# Editing a nanobody against a mycobacterial STAS domain

A tyrosine in a loop is the only aromatic residue at the site studied here, which otherwise consists mostly of helix surface. The target is a STAS domain-containing protein from Mycobacteriaceae, and the binder is a nanobody. All structures are computed, and each effect comes from comparing predicted interfaces rather than from measurement.

Target sequence: MTTPLTVQTRREEDTVVLEAVGEIDASNVSRFAEALDTATSQATDKLVVDLSAVEYLDSAAINVLVPHAESLHIVANPLLLRAFQVSGLAALARIDEAARDGNH

Starting nanobody: EVQLVESGGGLVQAGGSLRLSCAASGFISSFNRMTWYRQAPGKEREWVAAIYSNGVIYYADSVKGRFTISRDNSKNTVYLQMNSLKPEDTAVYYCNVFKMKNVYDENDYWGQGTQVTVSS

Numbering is sequential along each chain, with no antibody scheme, and residues are the nanobody's unless labelled as the target's. Each round edits the best design so far, initially the starting nanobody, and is compared with it.

## Round 1: Y52->T/N54->R/V103->Q

Q: Y52 in CDR2 touches target V66 and hydrogen-bonds to the target S87 backbone. N54 bonds to the target N63 backbone. V103 in CDR3 pairs backbones with target L57 and rests against target L80 and A83. What do these replacements do?

A: Predicted binding is much weaker, with no reliable pose. Losing the ring, lengthening 54 or putting an amide among hydrophobic neighbours could each contribute.

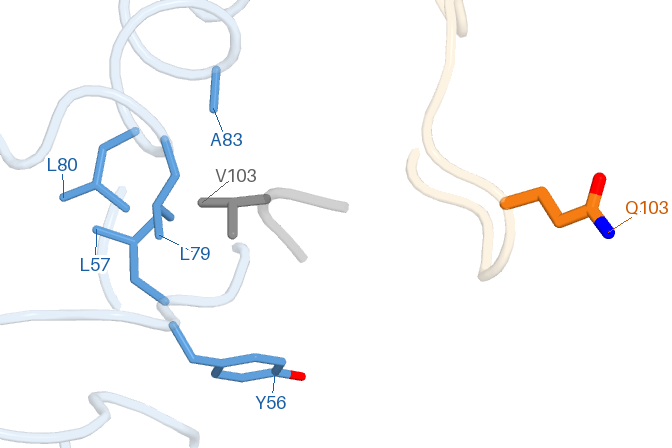
V103->Q overlaid on the earlier pose near target L57, L80 and A83, with the old side chain gray, the new orange and the target blue. In every panel, a dashed line is a polar contact in that particular model; some don't hold up in repeat predictions, and the text doesn't count them.

## Round 2: F98->I/N102->L/Y104->N

Q: In CDR3, F98 lies against target V86 and S87, N102 hydrogen-bonds to target Y56, and Y104 touches that tyrosine while bonding to the target E55 backbone. How does this set fare?

A: The predicted effect is strongly negative, and the nanobody cannot be placed confidently. Aromatic surface and a polar partner vanish together, so the cause is unresolved.

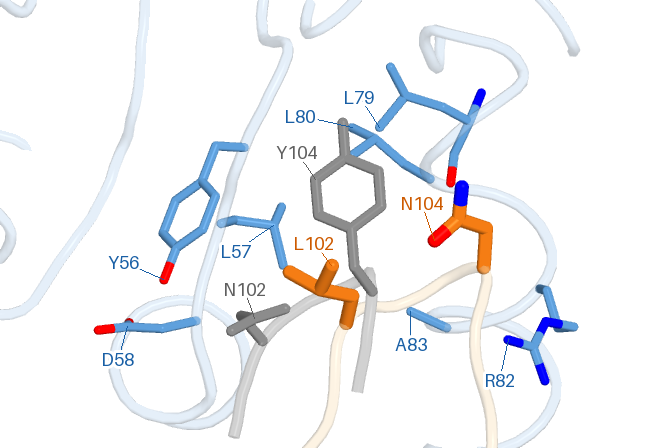
N102->L/Y104->N overlaid on the earlier pose near target Y56 and D58.

## Round 3: S53->N/N54->D/V103->I

Q: S53 and N54 hydrogen-bond to target N63, while V103 meets target L57, L80 and A83. What follows from these chemically modest edits?

A: They are expected to reduce affinity sharply, leaving no dependable pose. Aspartate lacks asparagine's side-chain hydrogen donor, which may matter, though either larger residue could also crowd the interface.

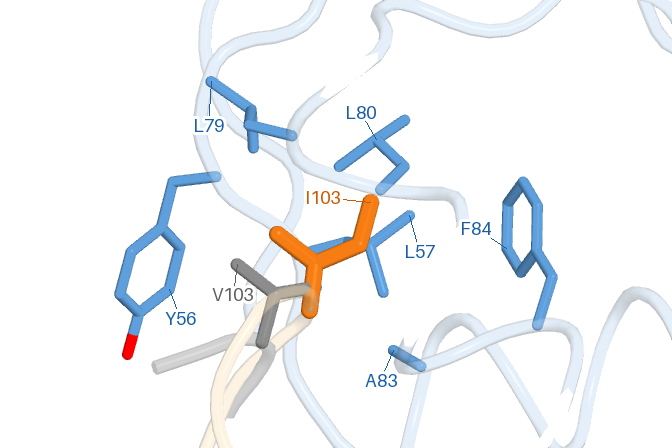
V103->I overlaid on the earlier pose near target L57, L80 and A83.

## Round 4: N32->H

Q: N32 in CDR1 only grazes target S59 and N63. What does histidine do here?

A: Predicted binding is far weaker, and the pose becomes uncertain. Such faint contacts do not explain this; the ring may be too bulky.

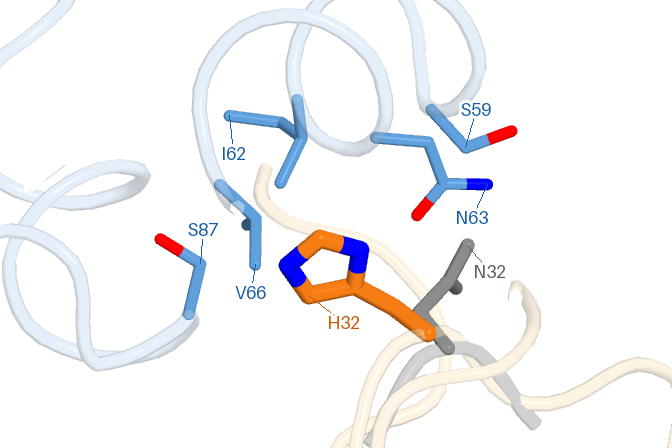
N32->H overlaid on the earlier pose near target S59 and N63.

## Round 5: S53->G/N54->K/E106->G

Q: S53 and N54 engage target N63. E106 in CDR3 forms a salt bridge with target R82 and touches target V86. What is the result?

A: The predicted effect is heavily negative, without a trustworthy pose. The glycines remove interacting side chains and may loosen both loops, but no edit can be singled out.

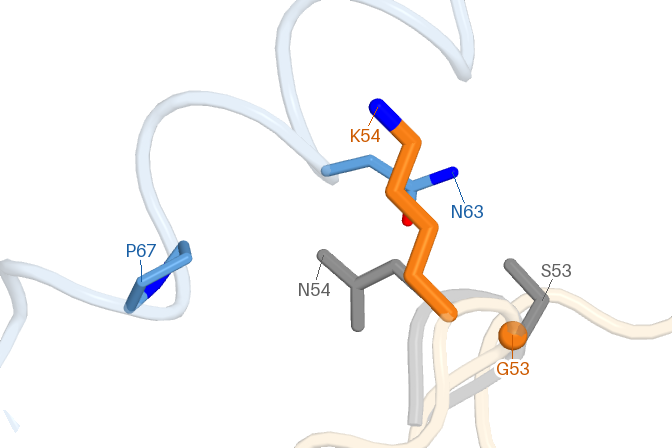
S53->G/N54->K overlaid on the earlier pose near target N63 and P67.

## Round 6: E106->V

Q: What happens when valine replaces the glutamate that pairs with target R82 and touches target V86?

A: Predicted binding is stronger, and the edit is kept. V106 sits against target A83 and V86 and bonds to target R82 through its backbone, while D108 reaches target V86. K101 and N102 lose hydrogen bonds to target S59 and Y56, and V103 leaves target A83. Covering this hydrophobic helix face is probably worth more than the salt bridge.

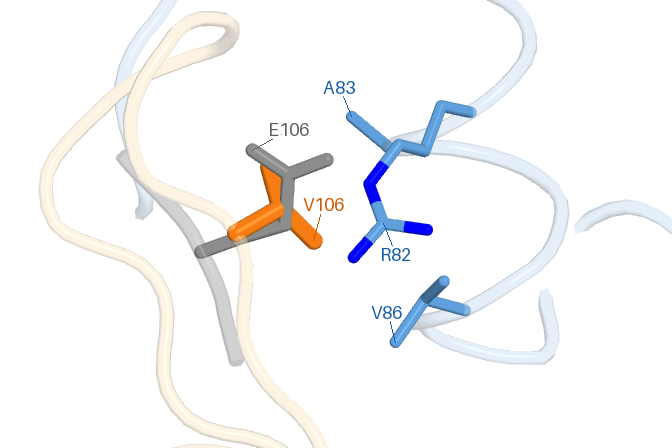
E106->V beside target R82, A83 and V86.

## Round 7: Y52->R

Q: With V106 in place, Y52 still touches target V66 and bonds to the target S87 backbone. How does arginine compare?

A: It is expected to reduce affinity greatly, and no convincing pose emerges. Arginine can donate hydrogen bonds, but its flexible, charged side chain probably covers a valine poorly.

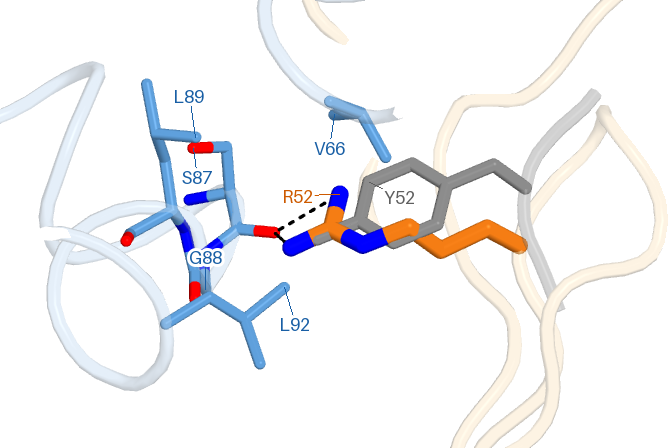
Y52->R beside target V66, S87 and L89.

## Round 8: Y58->H

Q: Y58 in CDR2 hydrogen-bonds to the target V66 backbone and leans on target E70 and L92. What does a smaller ring do?

A: Predicted binding is much weaker. H58 retains only the contact with target L92, suggesting that in this design the shorter side chain misses the backbone bond.

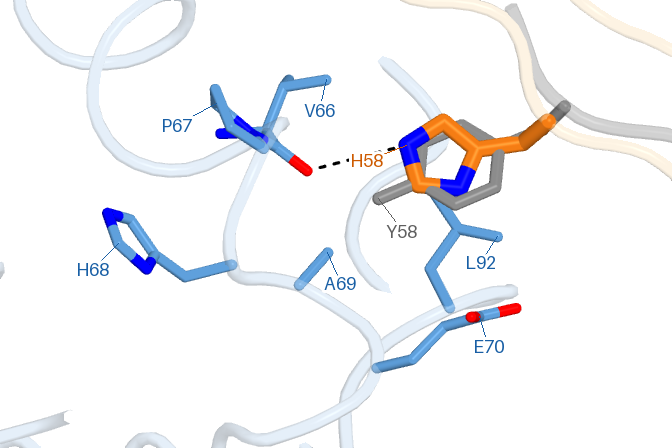
Y58->H beside target V66, E70 and L92.

## Round 9: Y58->F/N102->I/V106->L

Q: Y58 bonds to the target V66 backbone, N102 touches target Y56 and D58, and V106 covers target A83 and V86. What comes of greasier side chains?

A: The predicted effect is strongly negative. F58 touches target V66, E70 and L92 but has no hydroxyl for bonding. I102 loses target D58, and L106 loses the bond to target R82. V103 replaces M100 against target A83. The missing polar contacts may jointly account for the drop.

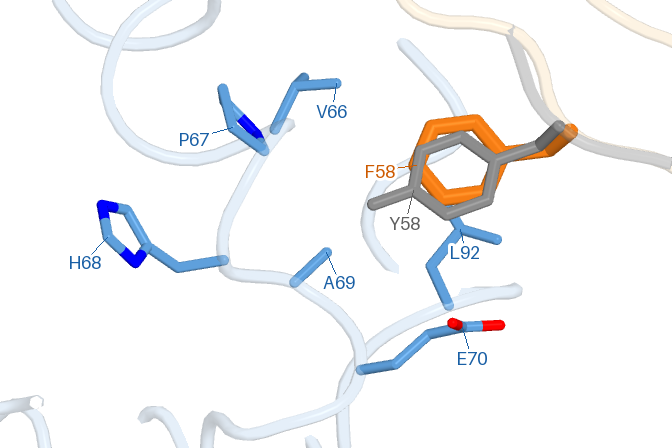
Y58->F beside target V66, E70 and L92.

## Round 10: Y104->W

Q: Y104 rests on target Y56 and bonds to the target E55 backbone. How does tryptophan fare?

A: Predicted binding is weaker. W104 still meets target Y56 but loses the hydrogen bond, so the tyrosine hydroxyl seems more useful than a larger ring.

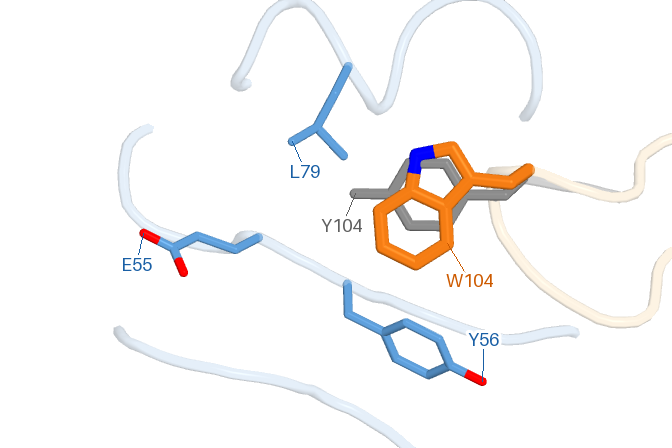
Y104->W beside target E55 and Y56.

## Round 11: V103->A

Q: V103 pairs backbones with target L57 and touches target L80. What does trimming it do?

A: The edit is expected to reduce affinity. A103 keeps the pairing and touches target L57, but no longer reaches target L80. That lost packing apparently outweighs new contacts from N32, Y58 and Y104 to target S59, V66 and L79, respectively.

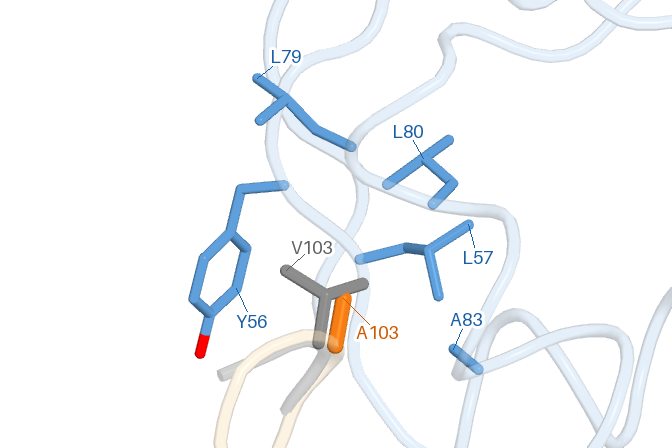
V103->A beside target L57, L79 and L80.

## Round 12: F98->H

Q: F98 covers target V86 and S87. What is the effect of a more polar ring?

A: Predicted binding is far weaker, with no settled placement. This spot probably needs a large nonpolar face, which neither histidine nor the earlier isoleucine matches.

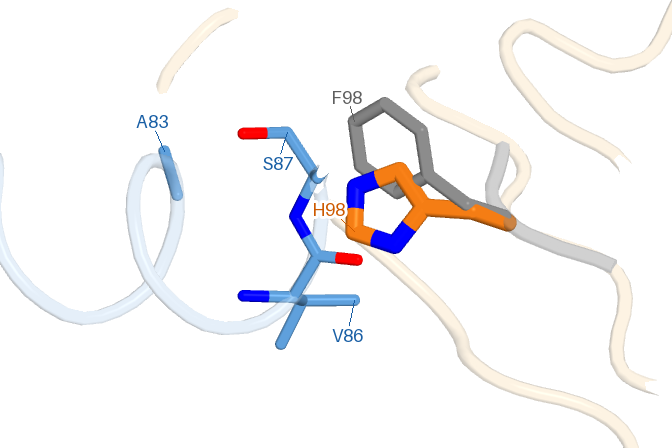
F98->H overlaid on the earlier pose near target V86 and S87.

## Round 13: R33->M/Y52->I/V56->I

Q: R33 in CDR1 bonds to the backbone of target V86 and S87. Y52 engages target V66 and S87, and V56 in CDR2 touches target V66 and P67. How do these edits combine?

A: They are expected to reduce affinity substantially. M33 touches target V66 and S87, and I52 touches target V66, but neither hydrogen-bonds. I56 has no lasting contact, and N54 leaves target N63, suggesting that CDR2 has shifted.

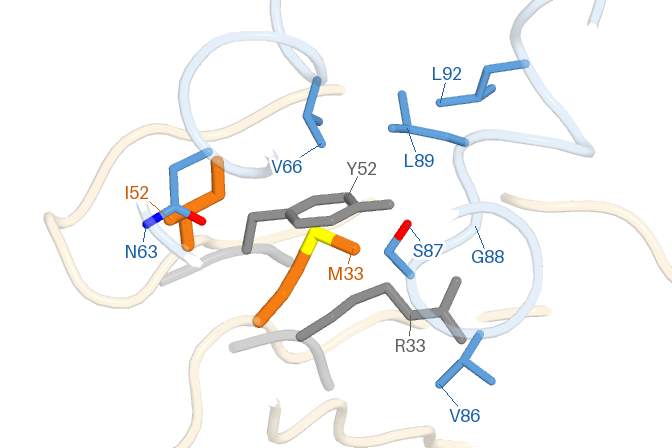
R33->M/Y52->I beside target V66, V86 and S87.

## Round 14: Y52->R/S53->G/Y104->Q

Q: These positions hydrogen-bond to target S87, N63 and E55, respectively. What happens when they change together?

A: The predicted effect is severely negative, and the pose is unreliable. Y52->R did as much alone, so the other edits cannot be judged.

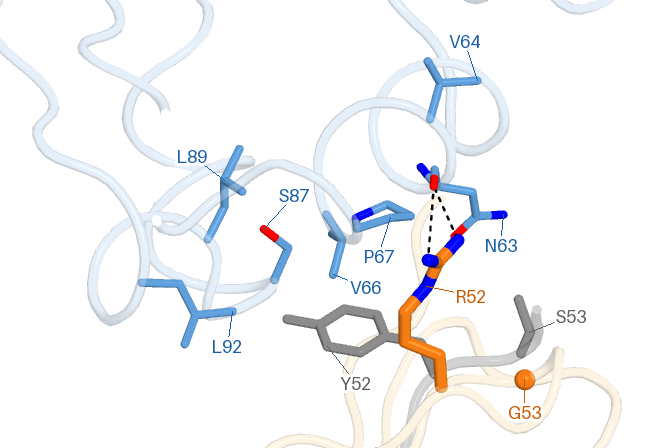
Y52->R/S53->G beside target N63, V66 and S87.

## Round 15: Y52->E/S53->N/V106->F

Q: Y52 engages target V66 and S87, S53 bonds to target N63, and V106 meets target R82, A83 and V86. What is the net effect?

A: Predicted binding is much weaker. E52 only brushes the target, N53 and N54 lose their hold, and R33 loses its bond to target V86. F106 lies against target R82, A83 and V86, Y58 gains packing on target V66, and K101 and N102 recover their hydrogen bonds. The disruption in CDR2 probably dominates.

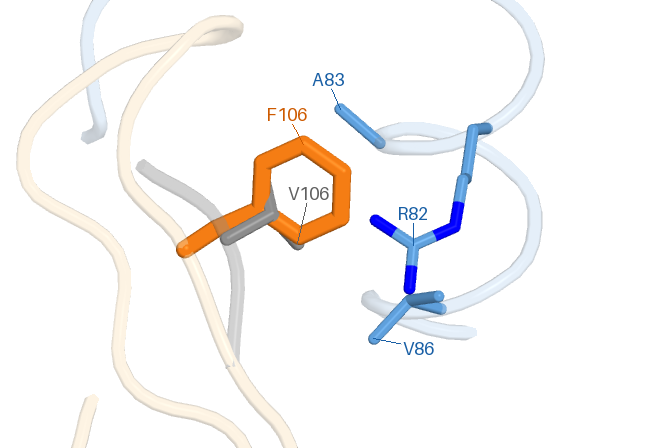
V106->F beside target R82, A83 and V86.

## Round 16: N32->D

Q: N32 now just skims target S59. What does a negative charge of similar size do?

A: The edit is expected to enhance affinity and joins V106 in the best design so far. D32 skims the same serine, so the contacts offer no explanation.

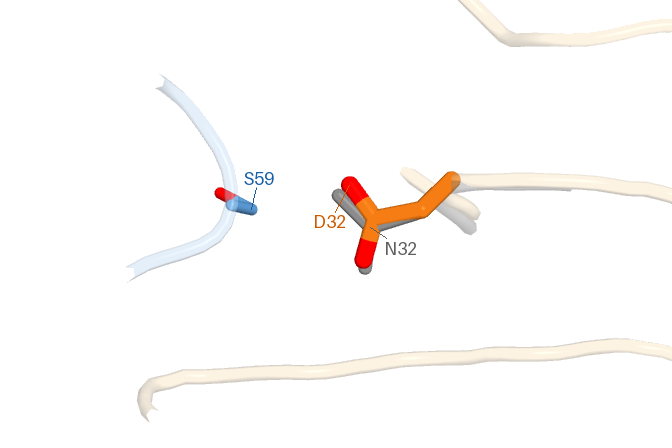
N32->D beside target S59.

## Round 17: R33->A/Y58->H/V106->F

Q: R33 bonds to the backbone of target V86 and S87, Y58 engages target V66, E70 and L92, and V106 meets target R82, A83 and V86. How does this combination fare?

A: The predicted effect is positive, and all three edits are carried forward. A33 hardly reaches target S87. Unlike in round 8, H58 keeps the bond to the target V66 backbone and touches target E70 and L92. F106 spreads over target R82, A83 and V86, without valine's backbone bond. Framework K64 gains a salt bridge with target E70, and M100 touches target S59. Removing the arginine may let the nanobody settle differently, but no edit earns the credit alone.

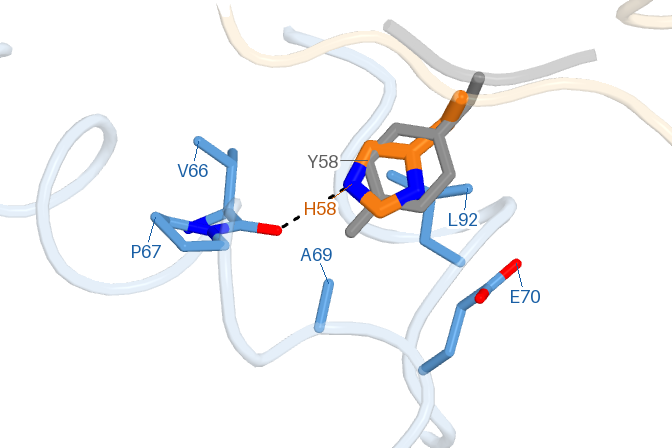
Y58->H beside target V66, E70 and L92.

## Round 18: N54->Y

Q: N54 rests against target N63 and bonds to its backbone. What does tyrosine do here?

A: Predicted binding is weaker. Y54 still touches target N63 but loses the hydrogen bond, which probably needs a short side chain with a donor.

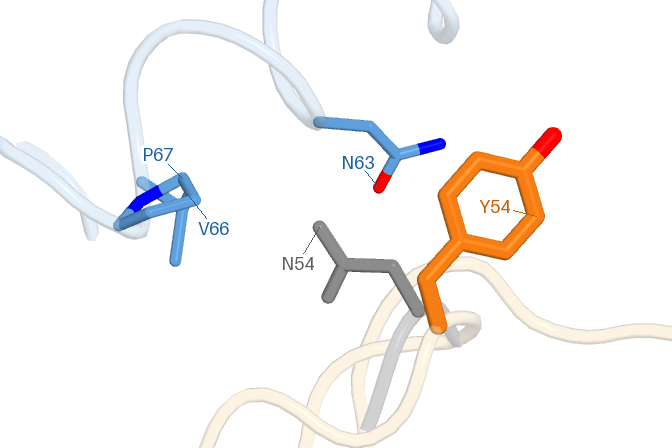
N54->Y beside target N63, V66 and P67.

## The resulting design

The best design overall comes from round 17 and carries N32->D/R33->A/Y58->H/E106->F relative to the start. Its predicted binding is much stronger than the starting nanobody's, and its interface is modelled with confidence.

Final sequence: EVQLVESGGGLVQAGGSLRLSCAASGFISSFDAMTWYRQAPGKEREWVAAIYSNGVIHYADSVKGRFTISRDNSKNTVYLQMNSLKPEDTAVYYCNVFKMKNVYDFNDYWGQGTQVTVSS

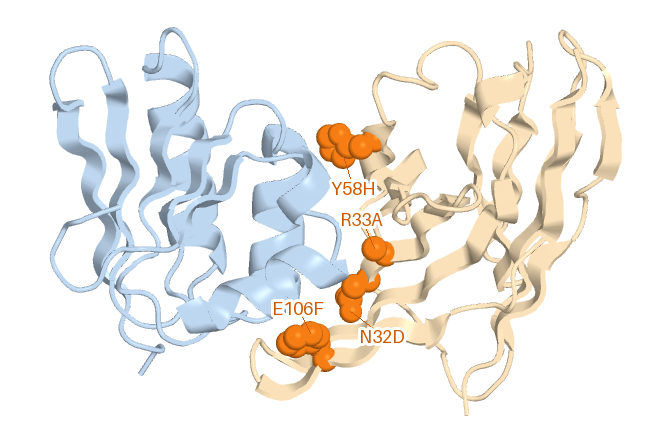
The final complex, with the target pale blue, the nanobody pale orange and side chains differing from the start as orange spheres.

## What this target wants

In CDR2, the predictions favor Y52 for covering target V66 while bonding to the target S87 backbone, and small polar residues, S53 and N54, beside target N63. Position 58 needs a ring that bonds to the target V66 backbone; histidine manages this in only one of the settings tried.

In CDR3, they favor hydrophobic side chains: F98 over target V86 and S87, valine at 103 against target L80, and valine or phenylalanine at 106 over target A83 and V86. M100, never edited, spans target L57 to A83. Y104 supplies a ring for target Y56 and a hydroxyl for the target E55 backbone.

Aspartate is favored at 32, while the R33 hydrogen bonds and the E106 salt bridge appear dispensable. The predictions argue against histidine at 32 or 98, charge at 52, shrinking 103, and trading the hydrogen bonds of 54 or 104 for bulk.